The target was a bacterial universal stress protein.

Target sequence: MYHRILVAVENSEADRAILAHVARLAKLTGAELLLVHVADGWAARHFDELKLRESEEMKADRAYLEELRRDLTSQGFTVEARLALGDPATELIKAAADQHADLIAMSTHGHRFISDVLHGATADRVRHLVKIPVLLLRAQ

Starting nanobody, numbered sequentially along the chain: DVQLQASGGGSVQAGGSLRLSCVASQNIFSAVNIGWYRQVPGSQRERVALILGDYVFYAGSVEGRFTISRDNAKNSIYLQMNNLKPEDSAVYYCRALMRRVYWGQGTQVTVSS

Co-folded model of the target and the binder:
């Protein structure tokens, strides 16, 4: 069954449902967890090229990820967390390959707002480009 | 900002019970997780109970004796503490993880032998 699950986190309340679901799945399967948030934007896309310093937003993203990692580790899971920089779909696919994930779990949203359409586009790109299973969970 | 107000602490004899309450200034059922922590002076805060979606986690030292619950309509979480022991004496804090961590101010629980 699954051994290493990549969980795409949004650093928002949408994470509640996917984290609860994946925690149950990991408990049943014994899978390890890799939490990935992709920071996007001009600074994130050019971070290494321009040798930029971390923004306050990136620091907040790292702190949130670390809190999730600590919470899940204290509950008995084997968990790693990673902040990736760049295009969400590209970075999630890359992380899944690099870390040998056998499942990608992602949140999805409704279609009534432009931000929801952009989140769906990421899921569509990941789903079309990877050969491993993709679990999509509607955010509550 | 979310504000958390903890109450219900006090002094009890060993074997007794207390019920802690934590009221939030706004809706906390959207939080990624919510729970109770405790701290004895000179030590780190330790997790007592945590709710993540439908999943509830307890520290081993309190499992079977403590029960966390929530009332979403009242923006509240509770900790029912039964069969209290002197080692349960601590300041108890409620905590919510949203985009950042929010802590309550704490409520003192003292258990005498």
């Amino acid at each position: 069954m699954y051994h290493r699950i990549l969980v795409a986190v949004e650093n928002s309340e949408a994470d509640r449902a996917i984290l609860a679901h994946v925690a149950r799945l990991a408990k049943l399967t014994g899978a390890e967890l890799l939490l990935v948030h992709v920071a996007d934007g001009w600074a994130a896309r050019h971070f290494d090229e321009l040798k930029l310093r971390e923004s306050e937003e990136m620091k907040a993203d790292r702190a949130y990820l670390e809190e999730l990692r600590r919470d899940l580790t204290s509950q008995g899971f084997t968990v790693e967390a990673r902040l990736a920089l760049g295009d969400p779909a590209t970075e999630l696919i890359k992380a899944a390959a690099d870390q040998h994930a056998d499942l990608i779990a992602m949140s999805t949203h409704g279609h009534r707002f432009i931000s929801d359409v952009l989140h769906g586009a990421t899921a569509d790109r990941v789903r079309h480009l990877v050969k491993i299973p993709v679990l999509l969970l509607r955010a509550q | 900002d979310v504000q958390l107000q903890a109450s219900g602490g006090g002094s009890v004899q060993a074997g007794g019970s207390l019920r802690l309450s934590c009221v939030a200034s706004q809706n906390i059922f959207s939080a990624v997780n919510i729970g109770w922590y405790r701290q004895v002076p000179g030590s780190q805060r330790e997790r007592v109970a945590l709710i993540l979606g439908d999943y509830v986690f307890y520290a081993g030292s309190v499992e079977g004796r403590f029960t966390i619950s929530r009332d979403n309509a009242k923006n509240s979480i509770y900790l029912q503490m039964n069969n209290l022991k002197p080692e349960d004496s601590a300041v108890y804090y409620c905590r919510a993880l949203m985009r950042r961590v929010y802590w309550g101010q704490g409520t003192q629980v003292t258990v005498s032998s």

Nothing was measured in a laboratory; every structure and outcome below is a computed prediction.

## Candidate 1: A31L

The binder's A31, in CDR1, only grazed target R16. Its replacement by leucine gave a greatly impaired binder in the prediction. The variant had no reliable binding pose, and the working design remained the starting sequence. The small alanine may have mattered for the shape of the loop, since its faint contact hardly explained the loss.

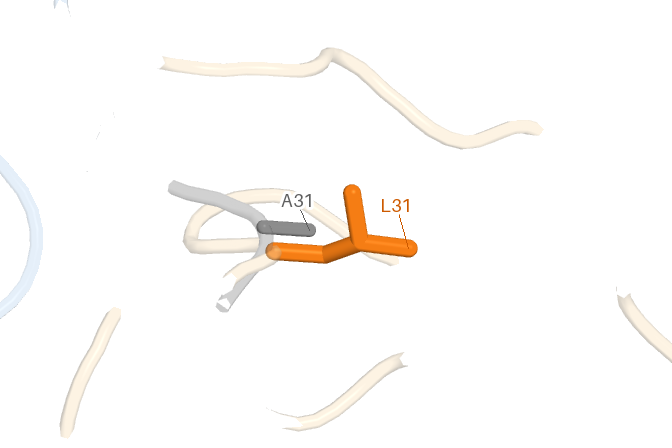
A31L on the earlier pose, with the old side chain gray and the new one orange; target residues, blue in the close-ups, are too distant to appear here. Only one of the repeated predictions is pictured each time, with dashes for its possible hydrogen bonds; some don't hold up in repeat predictions, and the text doesn't count them.

## Candidate 2: F29W

F29, also in CDR1, made a backbone hydrogen bond to target R16. Carrying F29W, the modelled complex appeared about as stable as that of the working design, which was retained. W29 merely brushed R16, and binder Y55 lost contact with target A23. The original contact had not involved the ring, which may explain why a larger one made little difference.

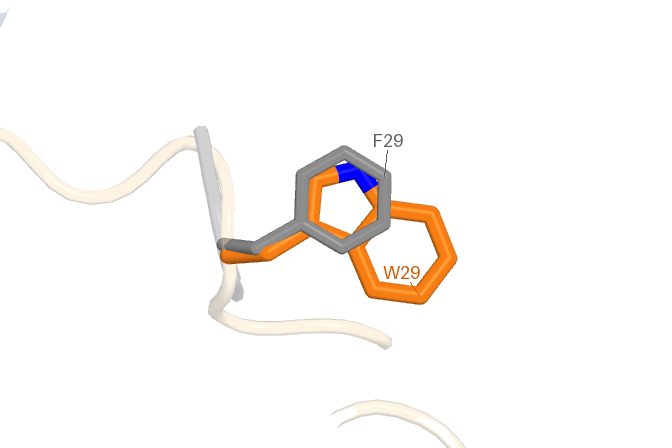
F29W, with no target residue near enough to be drawn.

## Candidate 3: L97Y

In CDR3, L97 lay against Y64, E67 and L68 on a target helix. The L97Y variant was expected to bind far more weakly than the working design and was discarded. It could not be placed with confidence. Leucine probably fitted the nonpolar surface of Y64 and L68 in a way that a longer, rigid, hydroxyl-bearing ring could not.

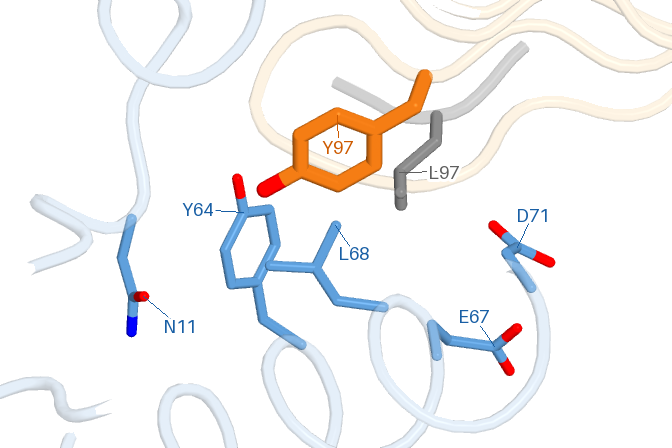
L97Y on the earlier pose, with target N11, Y64, E67, L68 and D71.

## Candidate 4: D54S

D54, in CDR2, formed a salt bridge with target R24. With serine there, predicted affinity fell sharply, and the mutation was rejected. No dependable pose emerged. Serine is shorter and uncharged, so the result suggested that this arginine-bearing part of the target favored an acidic partner.

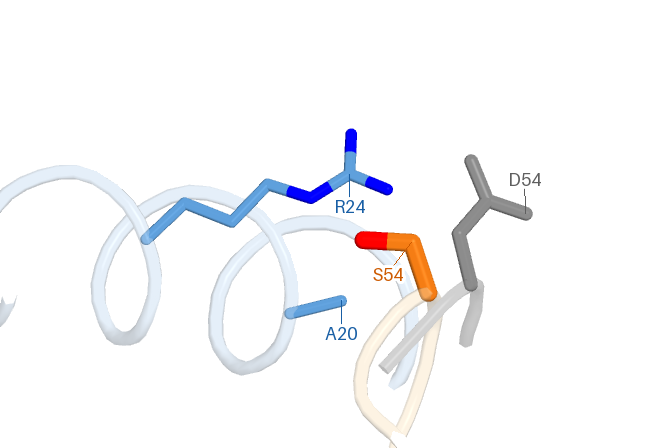
D54S on the earlier pose, with target A20 and R24.

## Candidate 5: A31Y/M98Y/R99H

Binder A31 lightly touched target R16, while in CDR3, M98 skimmed target Y64 and R99 formed a salt bridge with target D61. The computed verdict on A31Y/M98Y/R99H was a much poorer binder, and the working design stood. The position of the variant on the target was uncertain. Enlarging residue 31 had already proved costly, but the three mutations could not be judged separately.

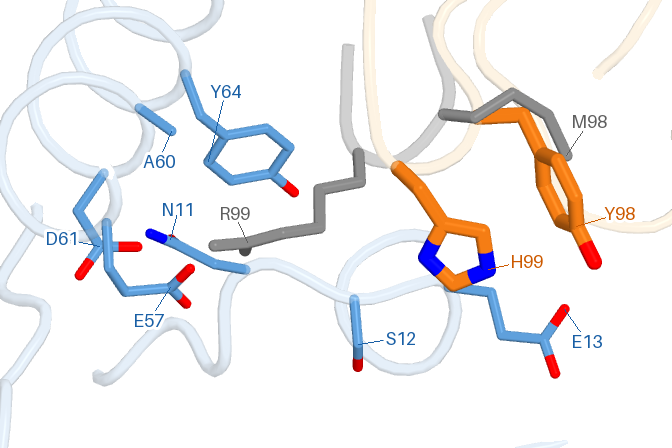
R99H and M98Y on the earlier pose, with target residues including E13, D61 and Y64.

## Candidate 6: V101H

V101, in CDR3, rested against target E67. With V101H, the predicted complex looked far less stable than that of the working design, so valine stayed. No trustworthy pose was obtained. Histidine can pair with a glutamate, but it is bulkier than valine and mostly neutral, and this site seemed to prefer compact, nonpolar packing.

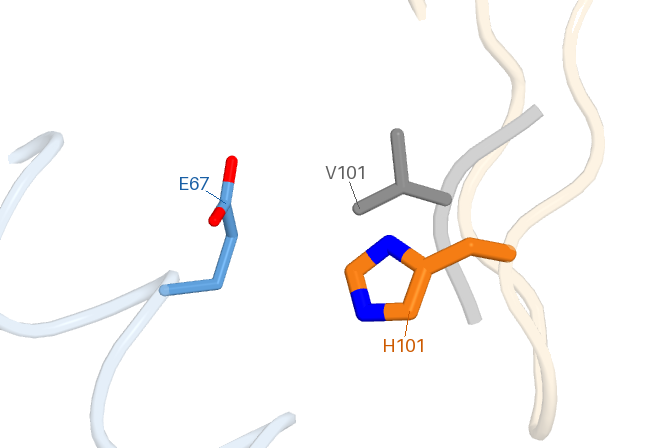
V101H, with target E67.

## Candidate 7: R95N

The CDR3 residue R95 formed salt bridges with both E67 and D71 of the target. Much weaker binding was predicted for R95N, which was set aside. Its binding arrangement was unresolved. The two acids lie one helical turn apart, where an arginine can span them, and asparagine presumably lacked both the reach and the charge to do so.

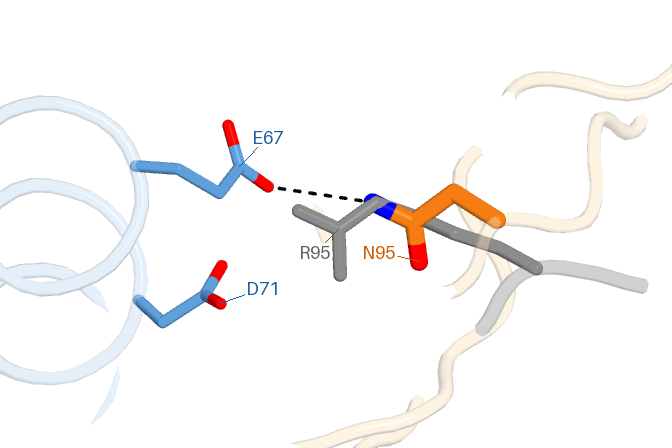
R95N, with target E67 and D71.

## Candidate 8: L52D

L52, in CDR2, sat against the target's helical residues L19 and A20. The computed affinity of L52D dropped steeply, leaving the working design unchanged. The variant found no convincing pose. Burying a carboxylate against hydrocarbon side chains strips it of water without supplying a partner, a likely reason for the loss.

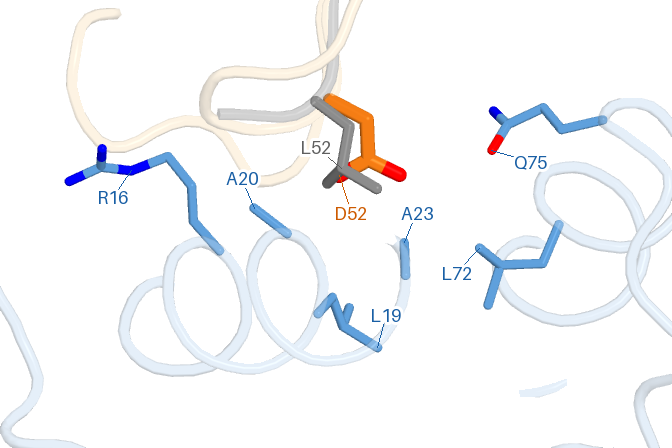
L52D on the earlier pose, with target residues including L19, A20 and L72.

## Candidate 9: L50N/L52V/L97K

Three binder leucines changed together: L50 in CDR2, which contacted target D71; L52, which met L19 and A20; and L97, which covered Y64, E67 and L68. The combination was predicted to be severely impaired and was not kept. No pose could be trusted. Although asparagine and lysine might have paired with the nearby acids, the collective loss of nonpolar packing probably mattered more. No single mutation could be blamed.

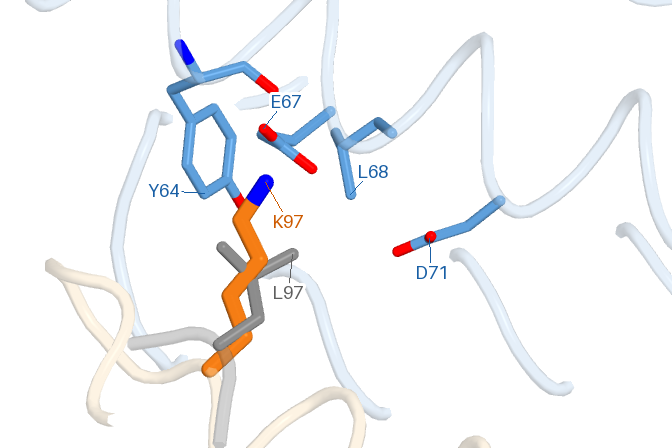
L97K on the earlier pose, with target Y64, E67, L68 and D71.

## Candidate 10: F57Y

F57, in CDR2, packed against target Q75, at the end of a helix, and F77, in the following loop. The modelled F57Y complex seemed about as stable as that of the working design and did not replace it. Y57 kept the Q75 contact and hydrogen-bonded to the backbone of target S74, but no longer packed against F77. Elsewhere, binder M98 gained contact with target E13, and binder Y55 lost target A23. The gains and losses apparently cancelled.

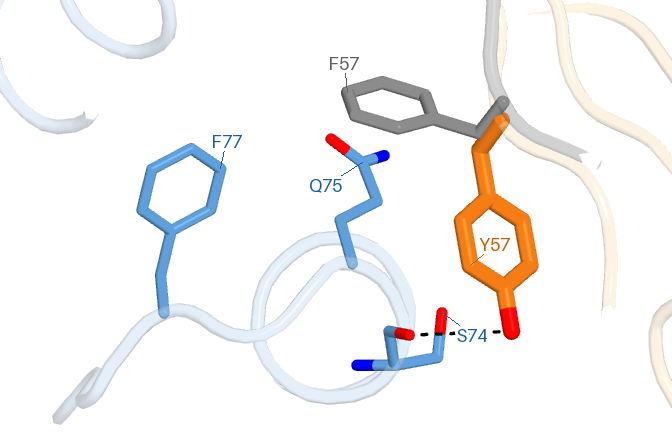
F57Y, with target S74, Q75 and F77.

## Candidate 11: S30G/Y55F/F57M

S30, in CDR1, hydrogen-bonded to target E13. In CDR2, Y55 lay on target A23 and R24, and F57 on Q75 and F77. The triple variant was expected to bind more weakly than the working design and was dropped. Its pose was uncertain. Two hydroxyl groups and an aromatic ring had been removed at once, so the cause could not be isolated.

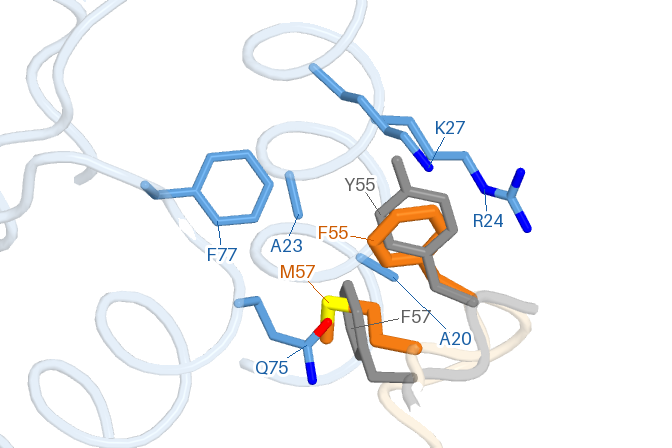
Y55F and F57M, with target residues including A23, R24, Q75 and F77.

## Candidate 12: L52F

Binder L52, in contact with target L19 and A20, was changed to phenylalanine. Predicted affinity decreased, and leucine was retained. F52 still met L19 and reached target L72, but gave up A20, while binder Y55 lost target A23. The loss was milder than with aspartate, suggesting that the site needed a nonpolar residue and that shape mattered too.

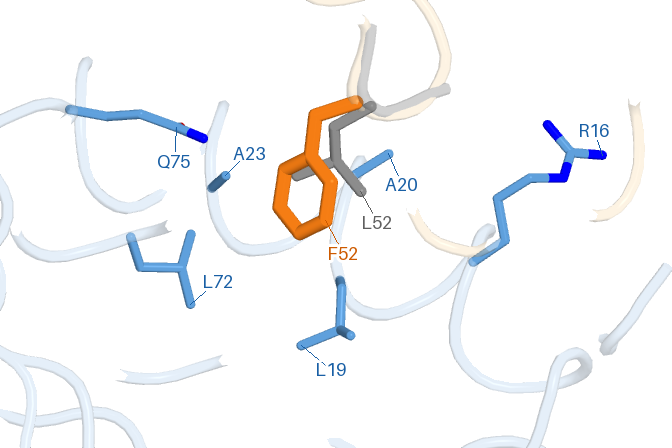
L52F, with target residues including L19, A20, A23 and L72.

## Candidate 13: N33K

N33, in CDR1, formed a hydrogen bond with target D71. The prediction for N33K was a badly impaired binder, and the working design was kept. No credible pose was found. Lysine offered a complementary charge, but its long side chain may have been hard to accommodate, particularly with binder R95 already engaging D71.

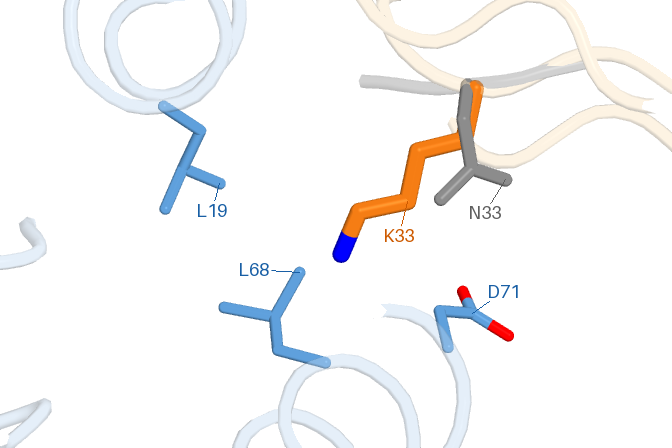
N33K on the earlier pose, with target L19, L68 and D71.

## Candidate 14: N33V

The same asparagine, hydrogen-bonded to target D71, was next replaced by valine. Carrying N33V, the complex appeared more stable in the prediction, and this variant became the working design. V33 made only light contact with target L68 and D71, while its neighbor V32 gained packing against target D15. The hydrogen bond was evidently dispensable. Taken with the lysine result, this suggested that a compact, nonpolar residue helped CDR1 settle against the target.

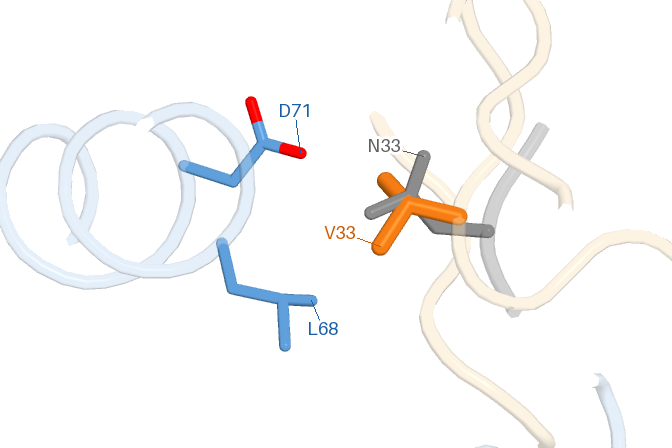
N33V, with target L68 and D71.

## Candidate 15: S30H/V33N/V101H

In the working design, binder S30 rested on target E13, V33 lightly met L68 and D71, and V101 lay against E67. Far weaker binding was expected of S30H/V33N/V101H, so the N33V design was retained. The variant lacked a reliable pose. It undid a favorable mutation and repeated an unfavorable one, leaving the effect of S30H unknown.

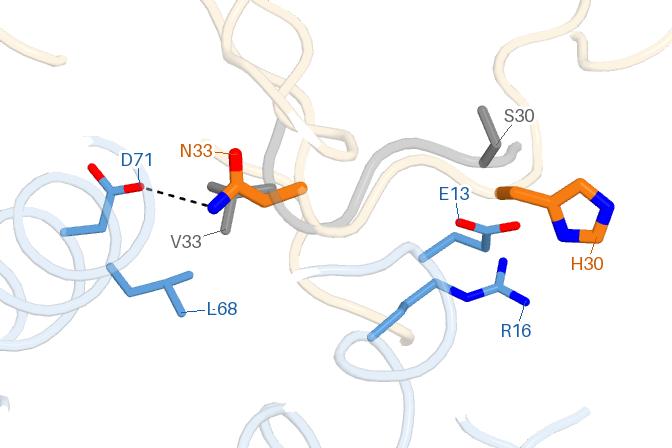
S30H and V33N, with target E13, R16, L68 and D71.

## Candidate 16: R99G

In the N33V design, binder R99 only brushed target N11, S12 and Y64. Replacing it with glycine greatly lowered the predicted affinity, and the variant was rejected. G99 made faint contact with target A60 and Y64. These contacts did not explain so large a loss, although glycine may have loosened CDR3 in this sequence context.

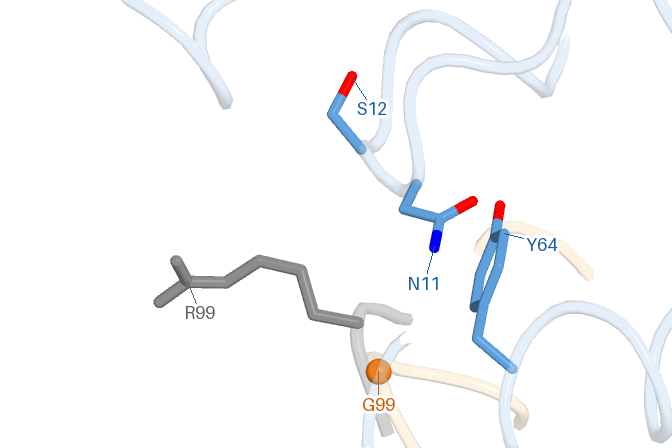
R99G, with target N11, S12 and Y64.

## Candidate 17: F57M

Binder F57, still against target Q75 and F77, was changed to methionine, this time alone. The computed verdict was a greatly improved binder, and N33V/F57M became the working design. M57 packed against Q75 but not F77, and binder Y55 gained contact with target A20. Since tyrosine had changed little, a slimmer, flexible side chain may have let CDR2 seat better than either ring did. The same mutation had been part of the weaker candidate 11, but with two other changes and without V33.

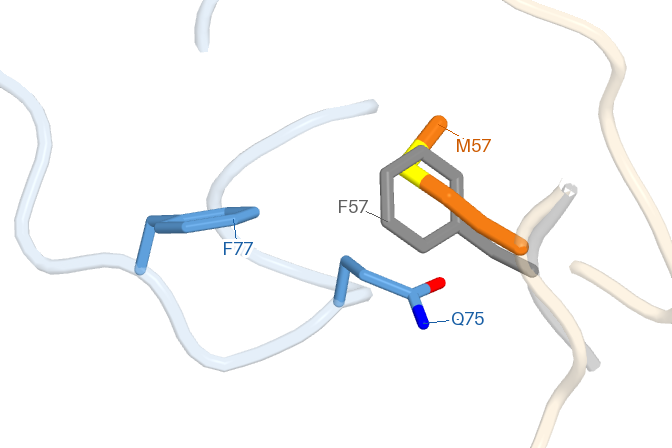
F57M, with target Q75 and F77.

## Candidate 18: G53L/Y55W/R99G

In CDR2, G53 scarcely touched target R16 and A20, and Y55 lay on A20, A23 and R24. Binder R99 formed a salt bridge with target D61 in this working design. With G53L/Y55W/R99G, the modelled complex appeared more stable, and all three mutations were carried forward.

L53 packed against target R16, L19 and A20 and made a backbone hydrogen bond to R16. W55 spanned target A23, K27, Q75 and F77, whereas G99 only grazed N11, S12 and Y64. In CDR1, the backbone hydrogen bonds to R16 from F29 and S30 gave way to one from A31, while S30 gained packing on target E13 and V32 on L19. Framework residue Y37 lost a hydrogen bond to target D71.

The broader CDR2 packing plausibly outweighed any cost of R99G, which had been harmful alone in an earlier background, but no mutation could be credited individually.

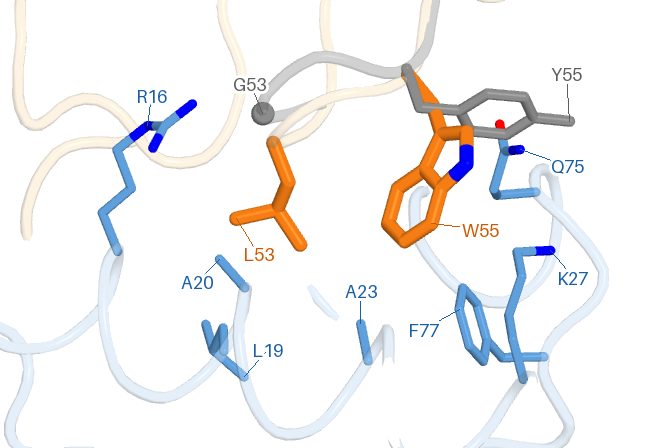
Y55W and G53L, with the previous binder laid onto the new pose and target residues including R16, L19, A23, K27 and F77.

## The resulting design and the target's preferences

The best design overall was N33V/G53L/Y55W/F57M/R99G. It had a confidently modelled interface and was predicted to bind far better than the starting nanobody.

Final sequence: DVQLQASGGGSVQAGGSLRLSCVASQNIFSAVVIGWYRQVPGSQRERVALILLDWVMYAGSVEGRFTISRDNAKNSIYLQMNNLKPEDSAVYYCRALMGRVYWGQGTQVTVSS

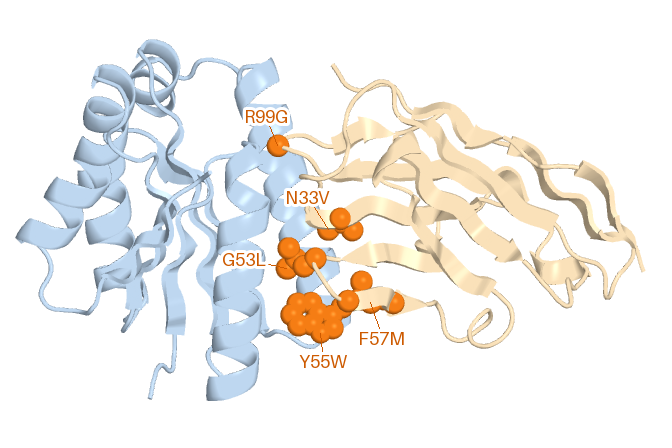
The final complex, with the target pale blue, the binder pale orange and the side chains that differ from the start as orange spheres.

The predictions favored nonpolar packing on the target's helices, supported by well-placed charges. In CDR3, arginine at 95 bridged target E67 and D71, while leucine at 97 and valine at 101 covered the surface around Y64 and E67. In CDR2, they favored leucine at 52, finally against target L72 and Q75, and flexible methionine at 57, against S74 and Q75. Leucine at 53 and tryptophan at 55 extended the packing, although they were tested only together with R99G. An acid was preferred at 54, paired initially with target R24 and finally with R16.

In CDR1, the predictions favored compact residues: alanine at 31, whose backbone bonded to target R16, and valine at 33, beside D71. The untested binder residues V32 and R47 also contributed contacts, the former across target D15, R16, L19 and L68 and the latter with D71 and S74. Framework R70 of the binder remained near target R16, a possible source of repulsion.

The predictions disfavored extra bulk at binder positions 31, 52, 97 and 101, aspartate at 52, lysine at 33, and loss of the charges at 54 or 95. Glycine at 99 was tolerated only alongside the larger CDR2 residues. Overall, fit appeared to matter more than an additional polar contact.